Engineer: The target is a cytochrome c family protein from Geobacteraceae: MTAQPIRWRTLLGRGLLLLFCLAACGCDPVVRQKVLVTVLPGWPTFPAVEEVCRDQAEREAAARQEKETAAADASSVPAKRSEHLPFVEKRCSDCHNSNQGAGSASEEGLLVKPREELCFGCHKNLLNKPFHHGPAAVGDCLACHLPHDSANPALLVLSREKLCAKCHTERRKAQRMHDRFADKGLNCISCHDPHSGTTTYFLK

The starting binder is an 83-residue minibinder: MSSKKRELMEEDFEDIMRDFESTARYVFAKPDEGSEEDLMMLYGMKQVTLQNMMDEYEVEEEEKEELREKLKELYLKLLARLR

Backbone model:
């Protein structure tokens, strides 16, 4: 009776497959999932990015509605809001990857462009002046804006009266002039462009 | 200057003029003994913005004087409203 050389080759094939699977488990979770879906029939797939974004959008809308209802109970004056048109129209793929969408903690990897470049794909004219405000110059738009909707106008994270003080807490040149203009109801953006300007002070 | 560059320059000039008028309304809304100085300081800031805009677009010197004169006319109009 001859030995079973096929059996040894089968064991070697199993060992190579196991090493491949272990190496795949050490990769980025998105890459690992893609490999496993490809090589293992019946492996669970991630929901499409549109489904994940829809659920997030619905949760955000419900939370916004709850806040608006609470504010209406405390006041008869409606809050002024803003919504981003692509978000309202559910065009999630304008900003997020549309295939193999994972609702995972790697949300930065789910953008169609690097975060610093994303907004300039549509908002091309913000830096047309020679002097650029630091956050805008590096594409850190979310330092001042929310990407989907906001309780403030223009998708701002804070009201226009409070936004600049988030970072600008130091005494300014010509402080008396600034104090007089503030007392008259002028705010920072009455005189300064927050994105770009013709002077180093971004004067309008 | 190209046709598109001229359109952008003219839009920027009109923005300077509109922003000056818009900002001056806050001075008119709460007049006091310092309001003429406030308006003069707003005018000074717009003169700087205009100068830098004209330098960026490489505006000819004759046209620079025309744009400065339009800004001055607006300032004098606004000053007359305070008085």
């Amino acid at each position: 009776m001859t030995a079973q050389p096929i059996r040894w080759r089968t064991l070697l094939g199993r060992g190579l497959l196991l090493l491949f699977c272990l190496a795949a488990c050490g990769c980025d979770p998105v890459v690992r999932q893609k490999v496993l879906v490809t090589v293992l029939p019946g492996w669970p797939t991630f929901p499409a990015v549109e489904e994940v974004c829809r659920d997030q959008a619905e949760r955000e809308a419900a939370a916004r509605q709850e806040k608006e209802t609470a504010a209406a109970d405390a006041s008869s004056v409606p809050a002024k809001r803003s919504e981003h048109l692509p978000f309202v129209e559910k065009r999630c793929s304008d900003c997020h990857n549309s295939n193999q969408g994972a609702g995972s903690a790697s949300e930065e990897g789910l953008l169609v462009k690097p975060r610093e470049e994303l907004c300039f794909g549509c908002h091309k004219n913000l830096l047309n002046k020679p002097f650029h405000h630091g956050p805008a110059a590096v594409g850190d738009c979310l330092a001042c804006h929310l990407p989907h909707d906001s309780a403030n106008p223009a998708l701002l994270v804070l009201s226009r009266e409070k936004l600049c003080a988030k970072c600008h807490t130091e005494r300014r040149k010509a402080q008396r002039m600034h104090d007089r203009f503030a007392d008259k109801g002028l705010n920072c953006i009455s005189c300064h462009d927050p994105h770009s300007g013709t002077t180093t002070y971004f004067l309008k | 200057m190209s046709s598109k560059k001229r359109e952008l320059m003219e839009e920027d000039f009109e923005d300077i003029m509109r922003d000056f008028e818009s900002t001056a309304r806050y001075v008119f809304a709460k007049p006091d003994e310092g309001s003429e100085e406030d308006l003069m300081m707003l005018y000074g800031m717009k003169q700087v913005t205009l100068q830098n805009m004209m330098d960026e677009y490489e505006v000819e010197e004759e046209e620079k004087e025309e744009l400065r004169e339009k800004l001055k006319e607006l300032y004098l109009k606004l000053l007359a409203r305070l008085r």

Where do they meet?

Analyst: Structures and binding outcomes alike are computer predictions here, not measurements. The binder's first two helices and the loop between them cover a site near the target's C-terminus. There the target offers a helix bearing M177, R180, F181 and K184, followed by loop residues including G185, L186, T198, L203 and K204.

Engineer: Trial 1 is G34A+D38Y, both in the binder's second helix. What happens?

Analyst: Predicted binding is greatly reduced. In the baseline, our best design so far, D38 forms salt bridges with the target's R180 and K184 and rests against F181, while G34 only grazes R180. Tyrosine removes the negative charge and adds bulk, a plausible cause. The variant has no reliable placement on the target, so its contacts are unknown.

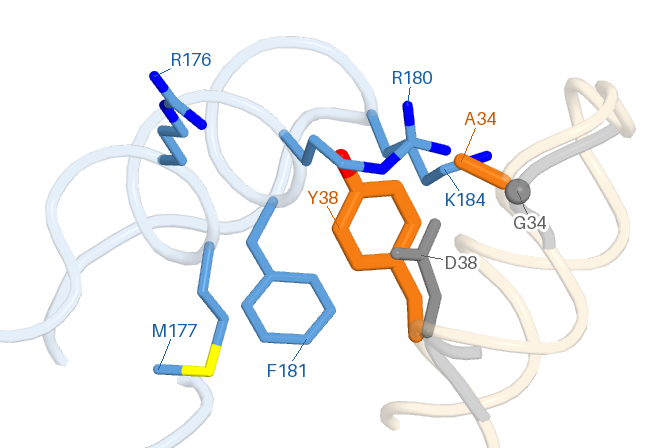
D38Y and G34A near target R180, F181 and K184, with old side chains gray, new ones orange and target residues blue. These views use one predicted model apiece and draw its polar contacts as dashes; the text goes by what most predictions agree on, which may be fewer bonds.

Engineer: What about trial 2, K30Y+D32E+D38N+V48A?

Analyst: It is expected to hurt badly, leaving no dependable complex. The binder's loop residue K30 normally hydrogen bonds to the backbone of target D183, and through its own backbone to K184. Binder D32 pairs with R180 and K184, as D38 does, while V48 merely brushes target T199. Asparagine neutralizes one acid and glutamate lengthens the other, so this polar network may be disturbed at several points.

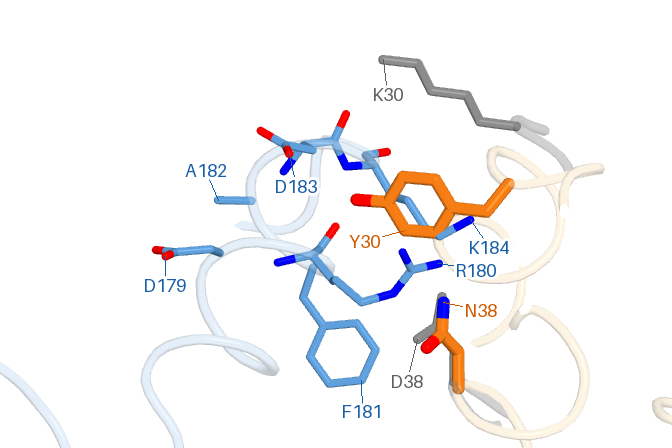
D38N and K30Y beside target R180, F181, D183 and K184.

Engineer: And K30E+M41Y in trial 3?

Analyst: Predicted binding falls sharply, with no trustworthy structure. Glutamate cannot donate lysine's hydrogen bond to the target's D183 backbone, and it brings negative charge near that acid. Tyrosine puts a rigid ring where the binder's flexible M41 lies against target M177. Either could be responsible.

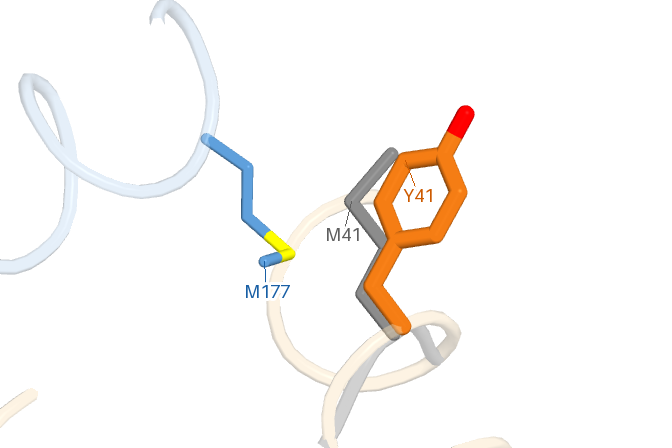
M41Y next to target M177.

Engineer: Trial 4 combines V27M+K30R+S35K+E56R. How does it fare?

Analyst: Predicted binding is much reduced, and the binder's position becomes uncertain. Binder S35 hydrogen bonds to target K184, so a lysine there would replace an acceptor with a like charge. K30R keeps its charge but changes shape. V27 and E56 have only glancing contact with the target's K184 and P130, respectively. Repulsion is a reasonable guess, though no mutation is isolated.

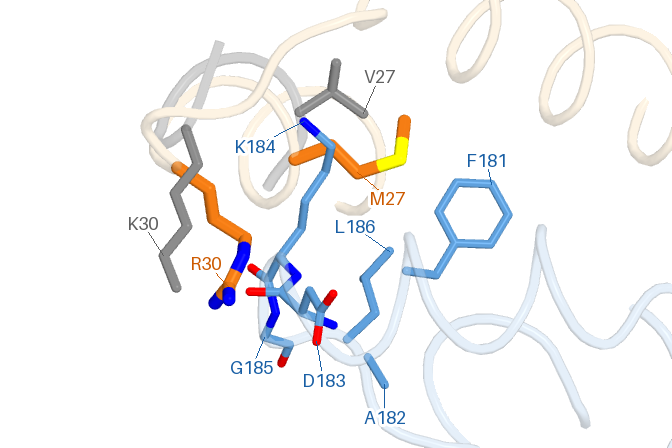
K30R and V27M near target F181, D183, K184 and L186.

Engineer: What does D19Y+D32E+D38S+L42F do in trial 5?

Analyst: It is expected to hurt severely, and no clear binding arrangement emerges. Both binder acids facing R180 and K184 change again, with serine removing one charge outright. Aromatic rings also replace D19, which lies against target K204, and L42, which lies against F181. Lost charge pairing and crowding are both possible.

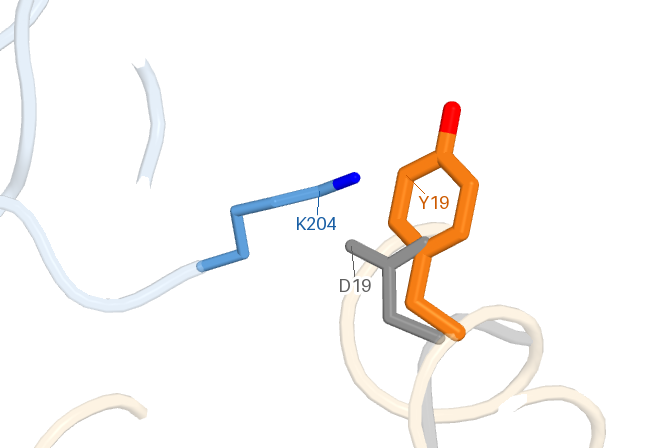
D19Y beside target K204.

Engineer: Trial 6 is Y26V+K46R. What is the result?

Analyst: Predicted binding is improved, and this becomes the baseline. In the binder's first helix, V26 covers target G185 and L186 just as tyrosine did, so a small hydrophobic group seems sufficient. In the second helix, R46 keeps lysine's hydrogen bond to the K204 backbone and adds one to the backbone of target S190. Arginine's broader head can bridge such acceptors, but either mutation could supply the gain.

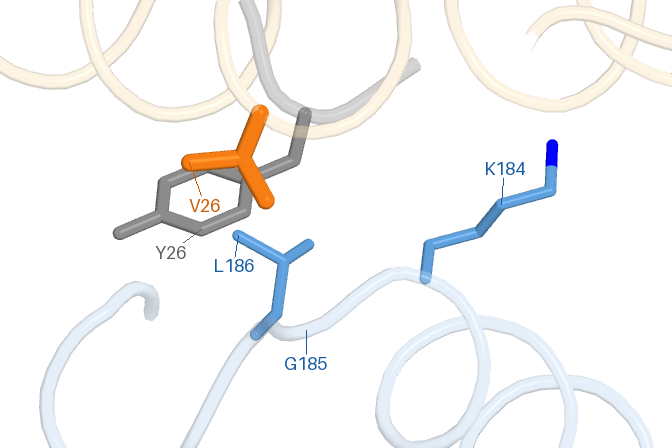
Y26V against target K184, G185 and L186.

Engineer: How about V26Y+T49R for trial 7?

Analyst: Predicted binding drops steeply, with no settled placement. Binder T49 sits against target K204 and hydrogen bonds to its backbone. Arginine would put a long, positive side chain beside that lysine. Since the starting design accommodates Y26, T49R is the likelier cause.

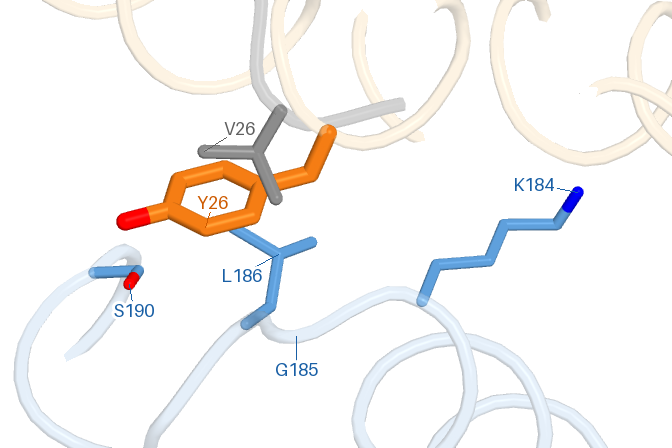
V26Y near target G185, L186 and S190.

Engineer: Trial 8 brings D19E+D38E+M45R+R46Q. What follows?

Analyst: A large reduction in predicted binding, and no credible complex. In this baseline, binder D19 forms a salt bridge with target K204. Lengthening it and D38 preserves charge but may misplace both carboxylates. M45R puts a charge into a hydrophobic contact with target F181, and glutamine may not reach R46's backbone partners.

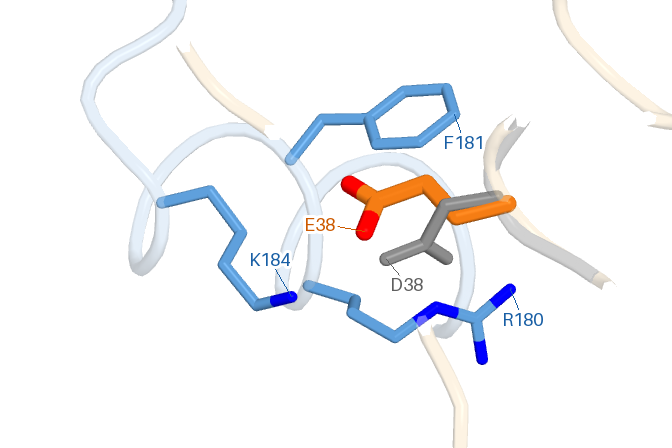
D38E beside target R180, F181 and K184.

Engineer: And trial 9, D19N+T49V?

Analyst: The pair is expected to help, and both mutations join the baseline. Binder N19 gives up the salt bridge but still lies against target K204. V49 loses threonine's hydrogen bond, stays against K204 and now also touches L203. Valine is about threonine's size with a methyl replacing the hydroxyl, which should suit leucine and the hydrocarbon stem of lysine. Neither lost polar contact appears essential, though the credit cannot be divided.

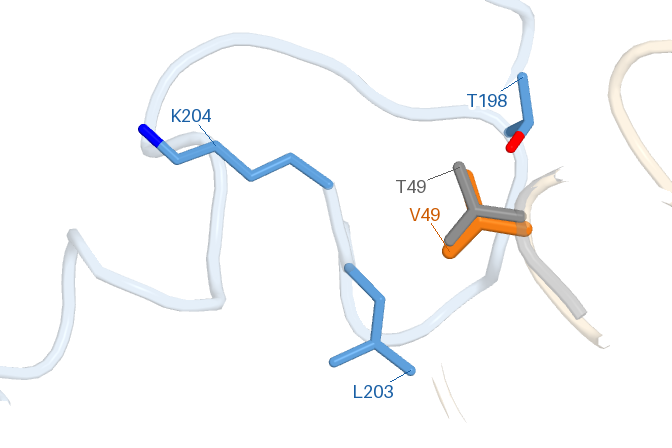
T49V near target T198, L203 and K204.

Engineer: What comes of V26Y+K30D+R46I+E69K in trial 10?

Analyst: Predicted binding is heavily reduced, and the interface cannot be placed reliably. Aspartate at binder position 30 cannot donate a side-chain hydrogen bond to the target's D183 backbone. Nor can isoleucine at 46 donate one to the K204 backbone, by now R46's only partner. Those losses seem more suspect than restoring Y26 or changing E69, a third-helix residue with no lasting target contact.

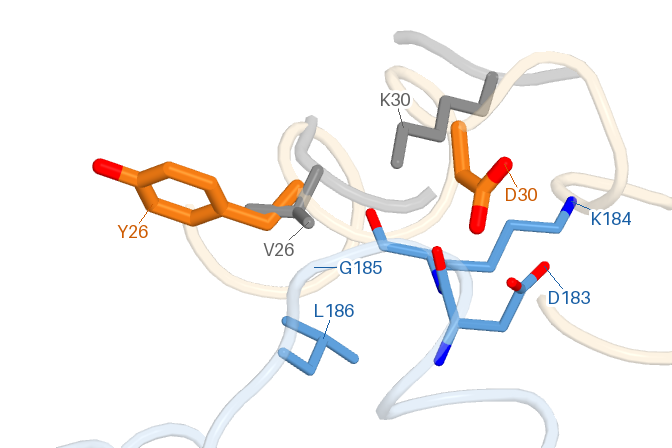
V26Y and K30D by target D183, K184, G185 and L186.

Engineer: Trial 11 is D12W+D38W. What is the prediction?

Analyst: It is expected to hurt greatly, giving no reliable structure. The baseline's D12, in the first helix, forms a salt bridge with target K129, and D38 pairs with R180 and K184. Tryptophan can sustain neither interaction. Every variant replacing D38 has fared poorly, which suggests a short acid fits there, although it never changes alone.

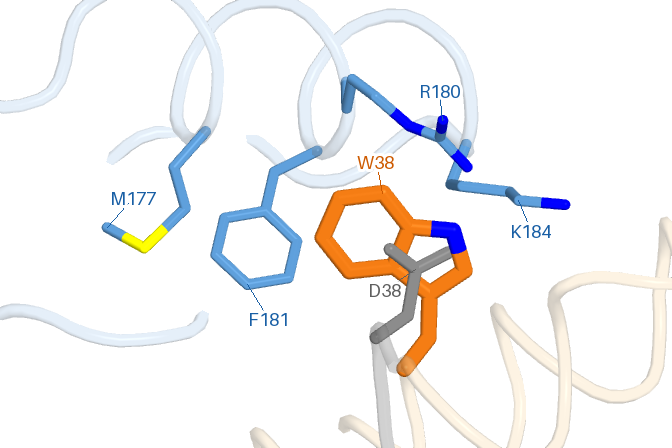
D38W among target M177, R180, F181 and K184.

Engineer: How does T23Q+K30D+D32W+V48Q do in trial 12?

Analyst: Predicted binding is far weaker, with no convincing placement. The binder's compact T23 nestles against target L186 and S190, where glutamine may be too long. The loop loses both K30's donor group and D32's charge, probably weakening its hold on the target helix. V48 has little contact to lose.

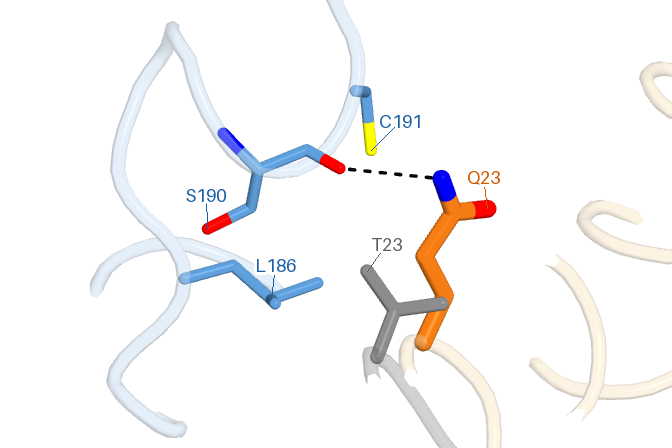
T23Q beside target L186, S190 and C191.

Engineer: What about K4S+M41I+R46K+E58G in trial 13?

Analyst: Predicted binding is improved, so all four enter the baseline. Binder I41 keeps methionine's contact with target M177 and adds F181, suggesting that a branched hydrophobe fits this patch well. K46 retains the hydrogen bond to the K204 backbone, so arginine is not required. Positions 4 and 58 make no persistent target contact before or after. Elsewhere, binder N19 gains a hydrogen bond to the target's S190 backbone, while D12 loses its salt bridge with K129. No single mutation can be credited.

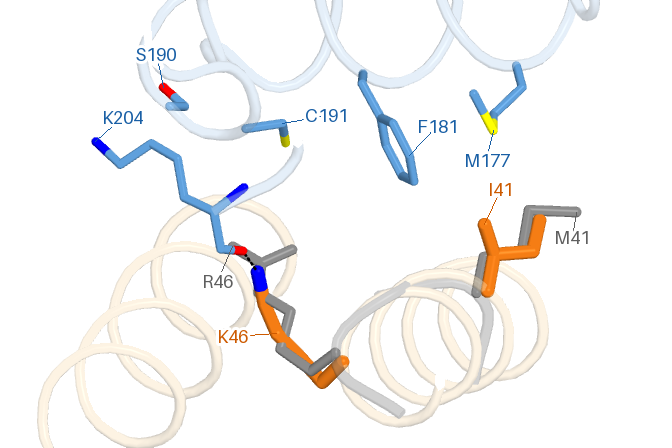
M41I and R46K with target M177, F181, S190 and K204.

Engineer: Trial 14 is T23H+D32E+I41Y+V48T. How does it turn out?

Analyst: Predicted binding is sharply reduced, and the complex is again uncertain. Rings replace two compact binder residues, T23 against target L186 and S190, and I41 against M177 and F181. Crowding is plausible, and tyrosine at 41 also featured in trial 3. The longer acid at 32 may upset its salt bridges too, while V48T alters only a marginal contact.

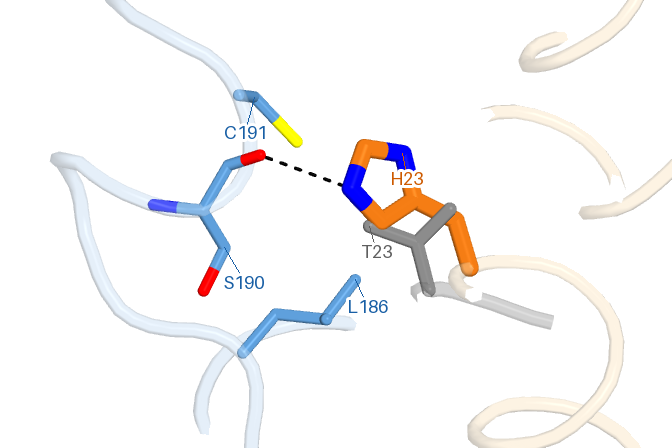
T23H near target L186, S190 and C191.

Engineer: And D12E+L76E in trial 15?

Analyst: Predicted binding is essentially unchanged, so the baseline stays. Binder position 12 only skims target K129 with either acid, and position 76, in the third helix, has no sustained target contact either way. Both appear peripheral to binding.

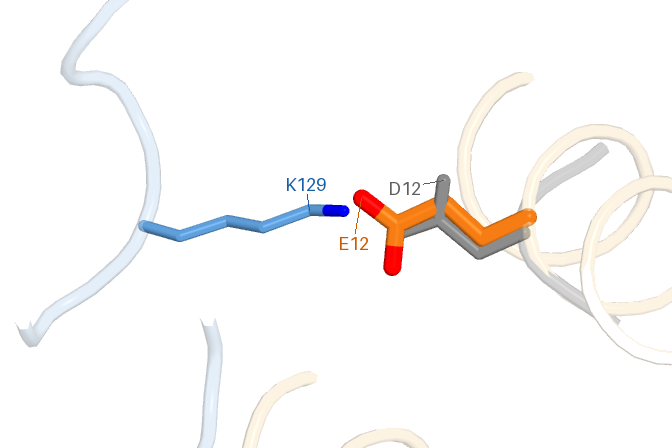
D12E near target K129.

Engineer: Which design is best overall?

Analyst: The one from trial 13, carrying K4S+D19N+Y26V+M41I+T49V+E58G, with position 46 back to lysine. Its predicted binding is greatly improved over the start, and its interface is modelled with confidence.

Its sequence is: MSSSKRELMEEDFEDIMRNFESTARVVFAKPDEGSEEDLMILYGMKQVVLQNMMDEYGVEEEEKEELREKLKELYLKLLARLR

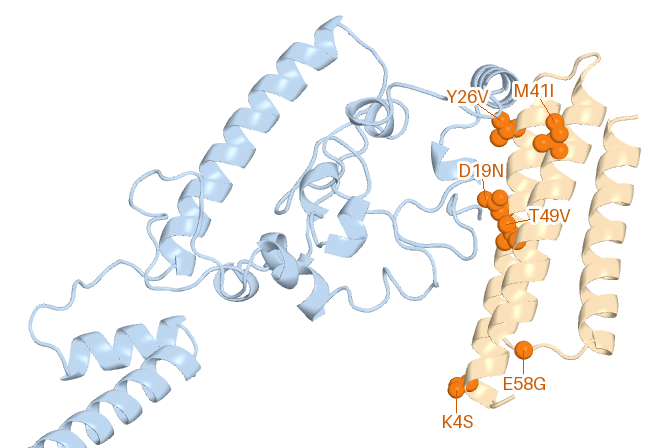
The whole final complex, with the target pale blue, the binder pale orange and side chains that differ from the start as orange spheres.

Engineer: What does this target want from a binder?

Analyst: The predictions favor a polar grip on the target helix. Short acids at binder positions 32 and 38 pair with R180 and K184, S35 hydrogen bonds to K184, and K30 reaches the D183 backbone.

Beside that, they favor nonaromatic hydrophobes: binder V27, I41, L42 and M45 over the target's M177 and F181, V26 over G185 and L186, and V49 against L203 and K204. A compact T23 also fits against L186. Exposed target backbone is met by hydrogen bond donors, with binder N19 at S190, lysine or arginine at 46 reaching K204, and N52 at T198.

The predictions argue against replacing binder K30, D32 or D38, even conservatively, against bulky groups at 23 or 41, and against positive charge at 35, 45 or 49. Because every trial combines mutations, these cautions are patterns across variants rather than isolated effects.